# Minibinder variants against a MarR family regulator

A lone histidine sits partway along a helix near the C-terminus of our target, a MarR family transcriptional regulator from Pseudomonadota. Two alanines and a leucine precede it on the same face, and basic residues and an acidic tail follow.

Target: MRDVTTPSPEPSKAEAEVSDAGKDADVATAAGASGASVTAGMDYVFAEQVGYLLRRAYQRHLAIFQNNAAVDNLTAVQFATLCALDEEGSRSQAELVKATGVDQATIRGIVERLKARDLITLSKDPADGRKVIIAITAEGRSVLRAMTPCAFKSSEDTLEPLNPAERLALLHTLRKIADVDGAD

Starting binder: SNAALESNSSEEEVRDQLALLEVVLADATTRLFRALKSGKASEKRIRYLQAQIARVIDVYQRISDKNKLEGVMTVEEAVAEAVRIAEEATQ

Folding the sequences together gives this model.
Amino acid sequence: MRDVTTPSPEPSKAEAEVSDAGKDADVATAAGASGASVTAGMDYVFAEQVGYLLRRAYQRHLAIFQNNAAVDNLTAVQFATLCALDEEGSRSQAELVKATGVDQATIRGIVERLKARDLITLSKDPADGRKVIIAITAEGRSVLRAMTPCAFKSSEDTLEPLNPAERLALLHTLRKIADVDGAD
Amino acid sequence: SNAALESNSSEEEVRDQLALLEVVLADATTRLFRALKSGKASEKRIRYLQAQIARVIDVYQRISDKNKLEGVMTVEEAVAEAVRIAEEATQ
């Protein structure tokens, strides 16, 4: 299984220094030198963008989950995969991709790791012999039960800097952009 | 004094939390009204929006009960205001 290295290197210097500079007032004045930063001249600061902030927040959550998951050594994504299987009893690999939002190559590696630990089984769909059905085992449910308190604590720890209103606002707005409802 | 400054900061934080919850409540209520008015939203989406509204109301109530600030809406007033906003937005 390819090791998903969580953090990219530190972001550029922009994360630490660019916010609140107050120097970005006049592009014409600041851009007199041709070698100047292209994005600074266009008032774009990558470390303030939603994509960067989501990645940094998610990386923080993964690290917290891994630190709290001392009992059975599952990653957050492996735990989520087991949860998705427990909710429906069984799923195809395509259904897991849809349910977890995790890409197919990563899901394939997770399935192999979970199977190697006897937390899931693979079988052929009786109606379609080419379709592989993935189901959680009794041991898989035992691991879920043991890790669920750690998963709750990980959510609490991840959200610790936020007050109660901010926690609800964050989850509300994240759901709006993630299309988790599927209602549109 | 320092005590006065700390007190004002604490009240300001509570007011900020309630104001943020009012924004979330109004938006969630508007989304629920749009879903209901469309006639096409799934039952799952309706239940999700209702549960979200209920969670906001619960947190609003608990903050209000704990702090009892003057000049802020009661939870009932915040709900009524969210409904008024949602009705206007979905005319």

The 91-residue minibinder approaches with two helices. Its first runs along the target from N163 past that histidine, H172, to K176, while its second meets target L168 and the tail. The structures and outcomes here are all computed predictions, with no measured affinities behind them. Each design is compared with the parent, meaning the best design so far.

1. R45T/Y48R/V56I outperforms the starting design in silico and becomes the parent. On the binder's second helix, V56 only grazes target L168, whereas the larger I56 rests against it, joined by neighboring R55. T45 settles against target D181, and R48 forms a salt bridge with that aspartate, though it lies near the like-charged target R175. Better packing and charge pairing could both contribute.

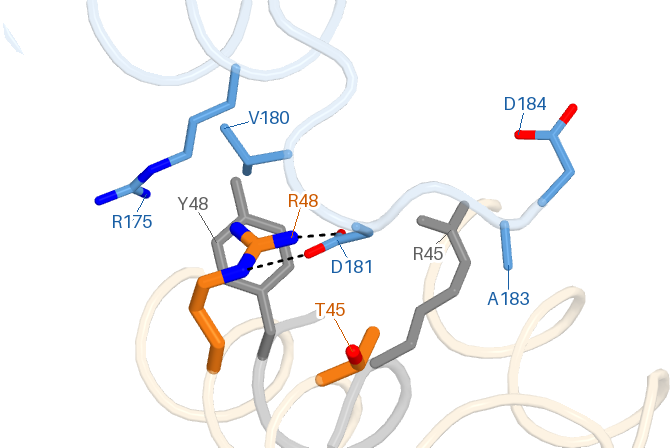
Y48R and R45T near target R175, D181 and D184, with old side chains gray, new ones orange and target residues blue. Dashes in these pictures mark polar contacts in a single prediction; the discussion ignores those that don't recur across predictions.

2. R55Y/I56K is predicted to destabilize the complex severely. Both parent residues lie against target L168, and the variant cannot be placed reliably. Forcing a charged lysine against a leucine is a plausible cause, although the tyrosine may share the blame.

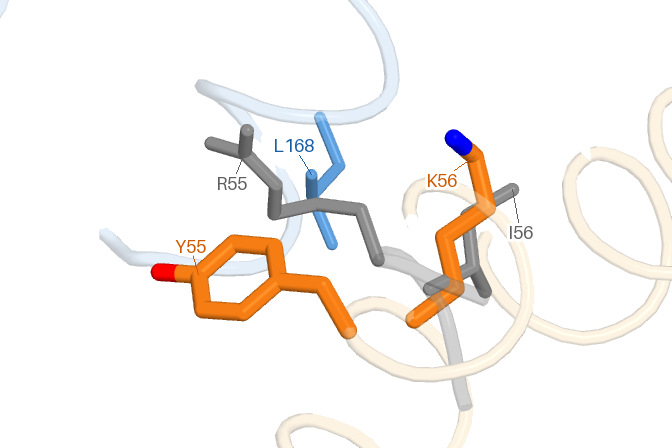
R55Y and I56K beside target L168.

3. A35S performs about like the parent in silico and is not kept. Neither alanine nor serine at this first-helix position makes a lasting target contact, so the added hydroxyl seems to have nothing to engage.

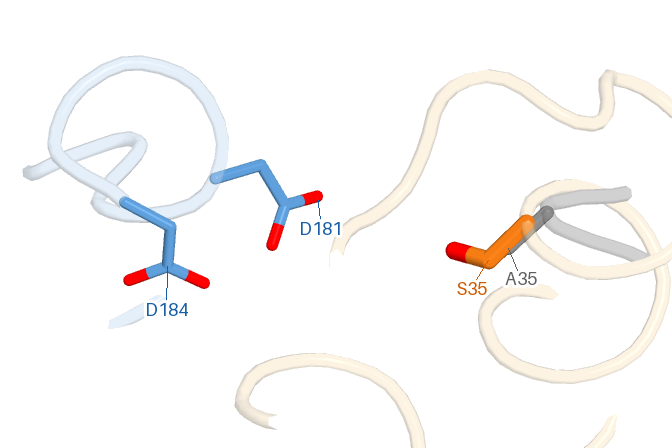
A35S, shown with target D181 and D184.

4. With Q17E/Q52R, the design underperforms badly in silico. In the parent, Q17 lies against target N163 and A165, and Q52 hydrogen-bonds to target H172. The variant has no dependable binding geometry. These spots may prefer neutral amides to charges, but the two effects cannot be separated.

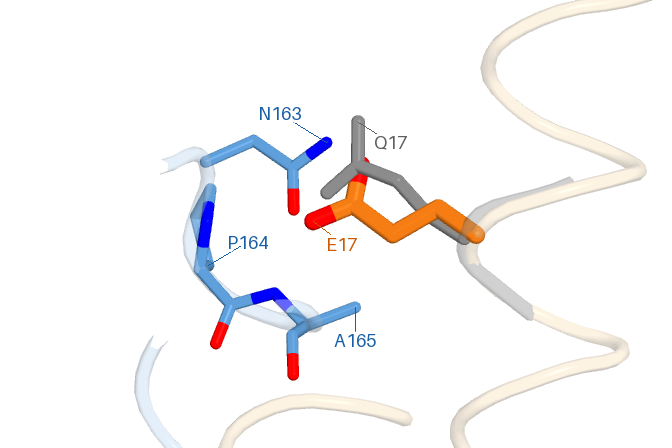
Q17E near target N163, P164 and A165, with the variant overlaid on the parent's pose.

5. D27Q/R31Y is predicted to destabilize the complex. On the first helix, D27 hydrogen-bonds to target H172 and forms a salt bridge with target K176. Neutral Q27 loses both interactions and merely brushes the histidine, while Y31 gives up the packing of R31 against K176. Either loss could matter.

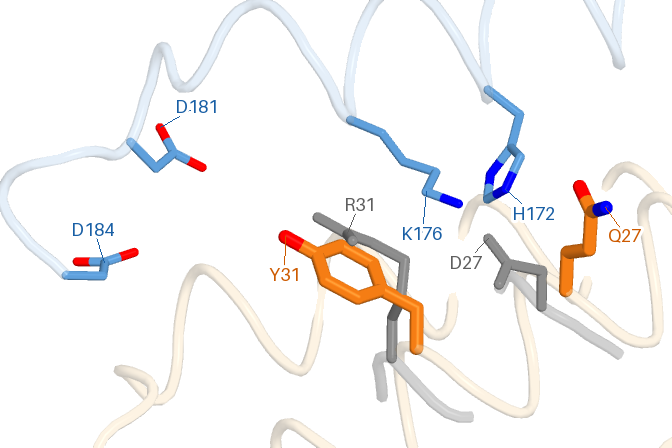
D27Q and R31Y with target H172 and K176.

6. I56L leaves predicted stability essentially unchanged, so isoleucine stays. Leucine also covers target L168, suggesting that either aliphatic shape will serve. A new hydrogen bond from binder T45 to target D184 brings no evident net gain.

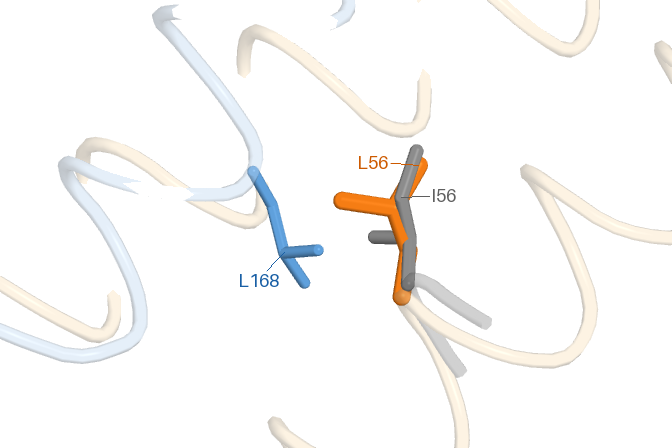
I56L beside target L168.

7. Restoring the tyrosine with R48Y roughly ties the parent in silico, and arginine is retained. The salt bridge to target D181 disappears, but so does the positive charge beside target R175, which Y48 hardly reaches. The two effects may cancel, and the first design's gain probably owes more to its other mutations.

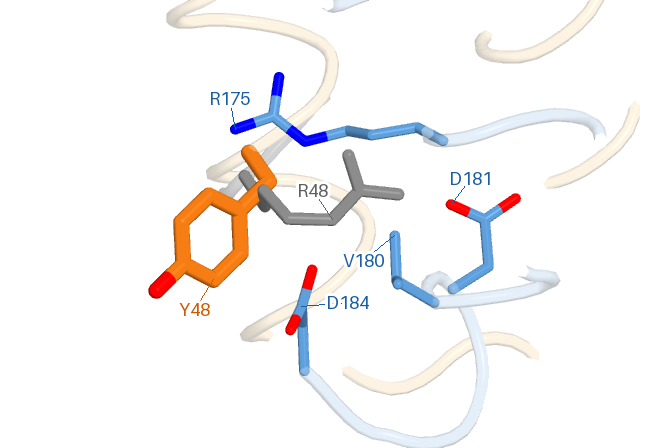
R48Y near target R175 and D181.

8. K44R is neutral in silico and is not carried forward. On the second helix, K44 has no regular partner, whereas R44 forms a salt bridge with target E88, leans on target D184 and hydrogen-bonds to its backbone. Meanwhile, binder T45 and R48 both let go of target D181, so this looks like a trade of contacts.

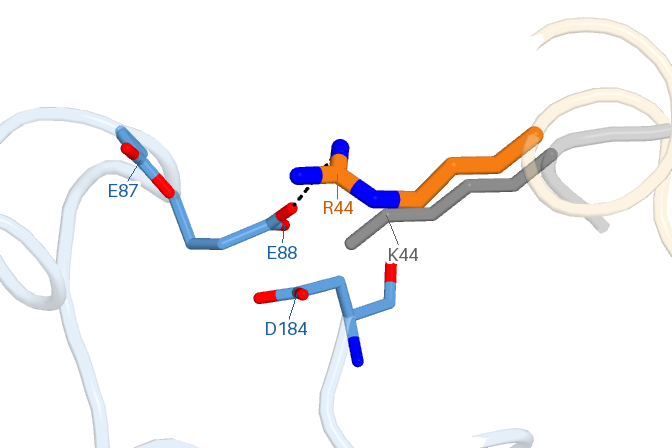
K44R with target E87, E88 and D184.

9. R31M is predicted to stabilize the complex and joins the parent. Both side chains lie against target K176, but methionine does so without bringing a positive charge to the lysine. Relief of repulsion with packing preserved is the likely explanation. The tyrosine in design 5 also removes the charge, but fails to hold the contact.

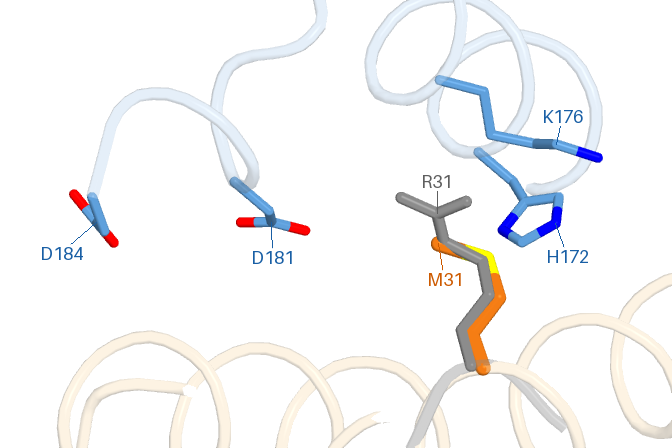
R31M near target H172 and K176.

10. V24M underperforms by a wide margin in silico. In the middle of the first helix, valine fits against target A169 and H172, while methionine contacts L168 and A169. Binder L20 loses target E166 and binder L21 loses target L168, although V59 gains target P164. The longer side chain appears to disturb a closely fitted patch.

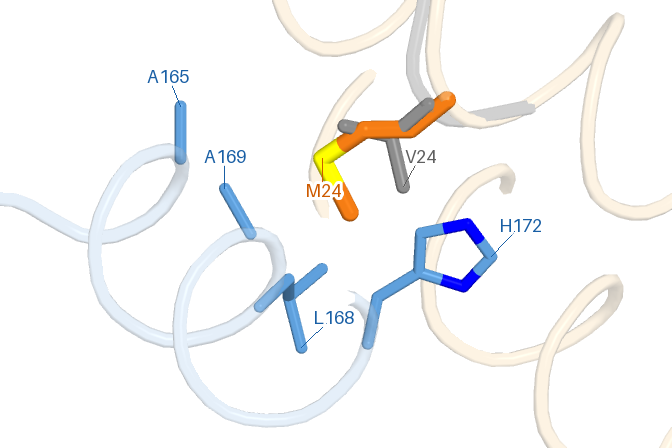
V24M among target A165, L168, A169 and H172.

11. Together, A28L/R55W/V59I are predicted to destabilize the complex. L28 presses on target H172, which alanine scarcely reaches, W55 extends from target L168 to L171, and I59 keeps valine's contact with L168. However, the hydrogen bond from binder Q52 to H172 is lost. The added bulk may cost a polar interaction worth more than the new packing.

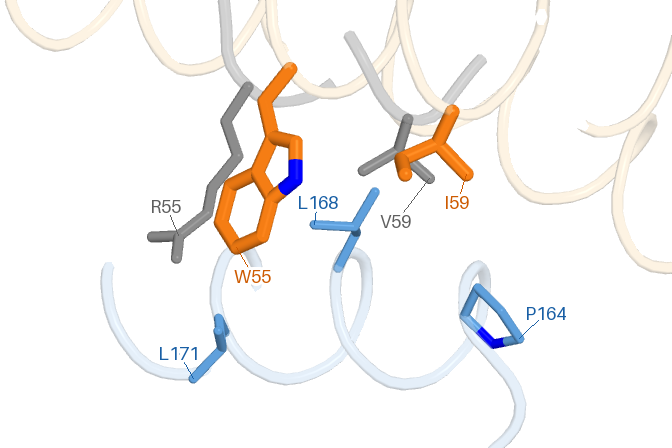
V59I and R55W with target P164, L168 and L171.

12. A large destabilization is predicted for L20H. This first-helix leucine spans target A165, E166 and A169, but histidine retains only A169. A flat, polar ring is probably a poor cover for a surface built largely from alanine methyl groups.

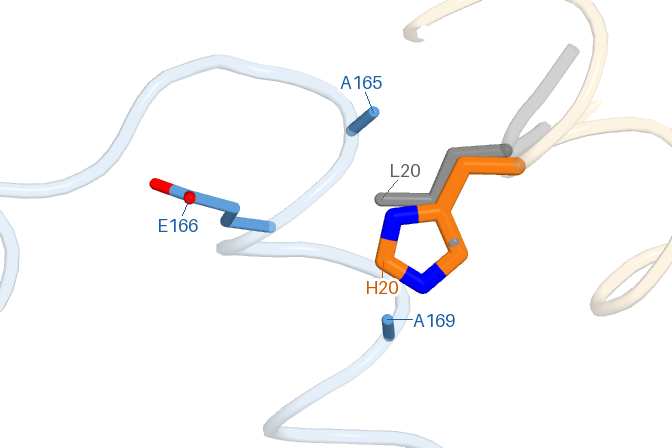
L20H facing target A165, E166 and A169.

13. V23A/K44R/T45R comes out about level in silico, leaving the parent unchanged. None of the three original residues holds a persistent target contact in this parent, and neither does A23. R44 reaches target D184 and R45 forms a salt bridge with target D179. Again, extra tail contacts bring no net benefit, perhaps because they are exposed to water.

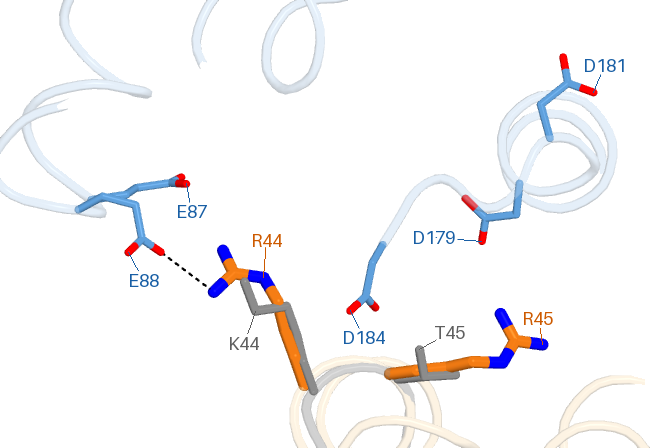
T45R and K44R near target E88, D179 and D184.

14. Q17H/D27T/S42N falls far below the parent in silico, with no trustworthy docked arrangement. It replaces the glutamine against target N163 and A165, the aspartate linking target H172 and K176, and a loop serine that just skims target D184. Positions 17 and 27 both figure in earlier losses, which makes them the likelier causes, though neither is tested alone.

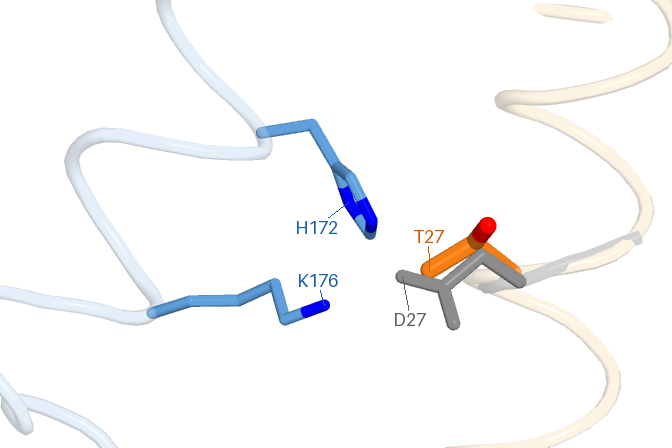
D27T beside target H172 and K176, with the variant overlaid on the parent's pose.

15. S7R/S9Y outperforms the parent in silico, and both mutations are kept. Neither serine in the binder's N-terminal loop engages the target consistently. R7 forms a salt bridge with target E160 and hydrogen-bonds to its backbone, despite the nearby target R167, while Y9 lies over target N163 and P164. Binder A4 and L5 also close onto P164, with A4 touching R167 too. The pair seems to recruit the loop into the interface.

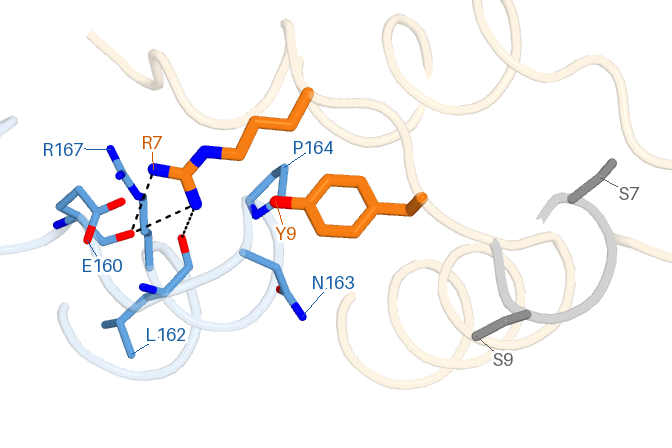
S7R and S9Y near target E160, N163, P164 and R167, with the old binder overlaid on the new pose.

Design 15 is the best overall and far outperforms the start in silico. It carries S7R/S9Y/R31M/R45T/Y48R/V56I, and its interface is modelled with confidence.

Final binder: SNAALERNYSEEEVRDQLALLEVVLADATTMLFRALKSGKASEKTIRRLQAQIARIIDVYQRISDKNKLEGVMTVEEAVAEAVRIAEEATQ

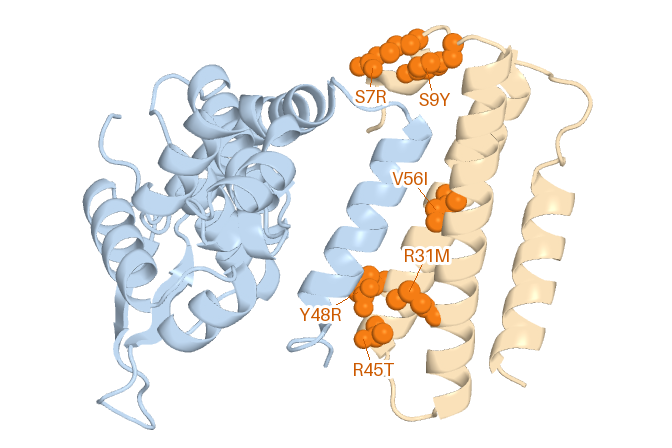
The final complex, with the target pale blue, the binder pale orange and side chains that differ from the start as orange spheres.

The predictions favor a closely fitted aliphatic core. Binder L20, L21 and V24 cover the target face formed by A165, L168, A169 and H172, while isoleucine or leucine at 56 joins R55 and V59 around L168. Histidine at 20 and methionine at 24 are each strongly disfavored, and combined mutations caution against lysine at 56 or extra bulk around this core.

At the rim, the better designs keep Q17 against target N163, D27 between target H172 and K176, and glutamine at 52, although that evidence comes from grouped mutations. Position 31 is predicted to prefer an uncharged side chain that still reaches K176. In the N-terminal loop, the predictions favor a cation at 7 together with an aromatic ring at 9, extending the interface to target E160 and P164. They give little reason to pursue further salt bridges at the target's acidic tail.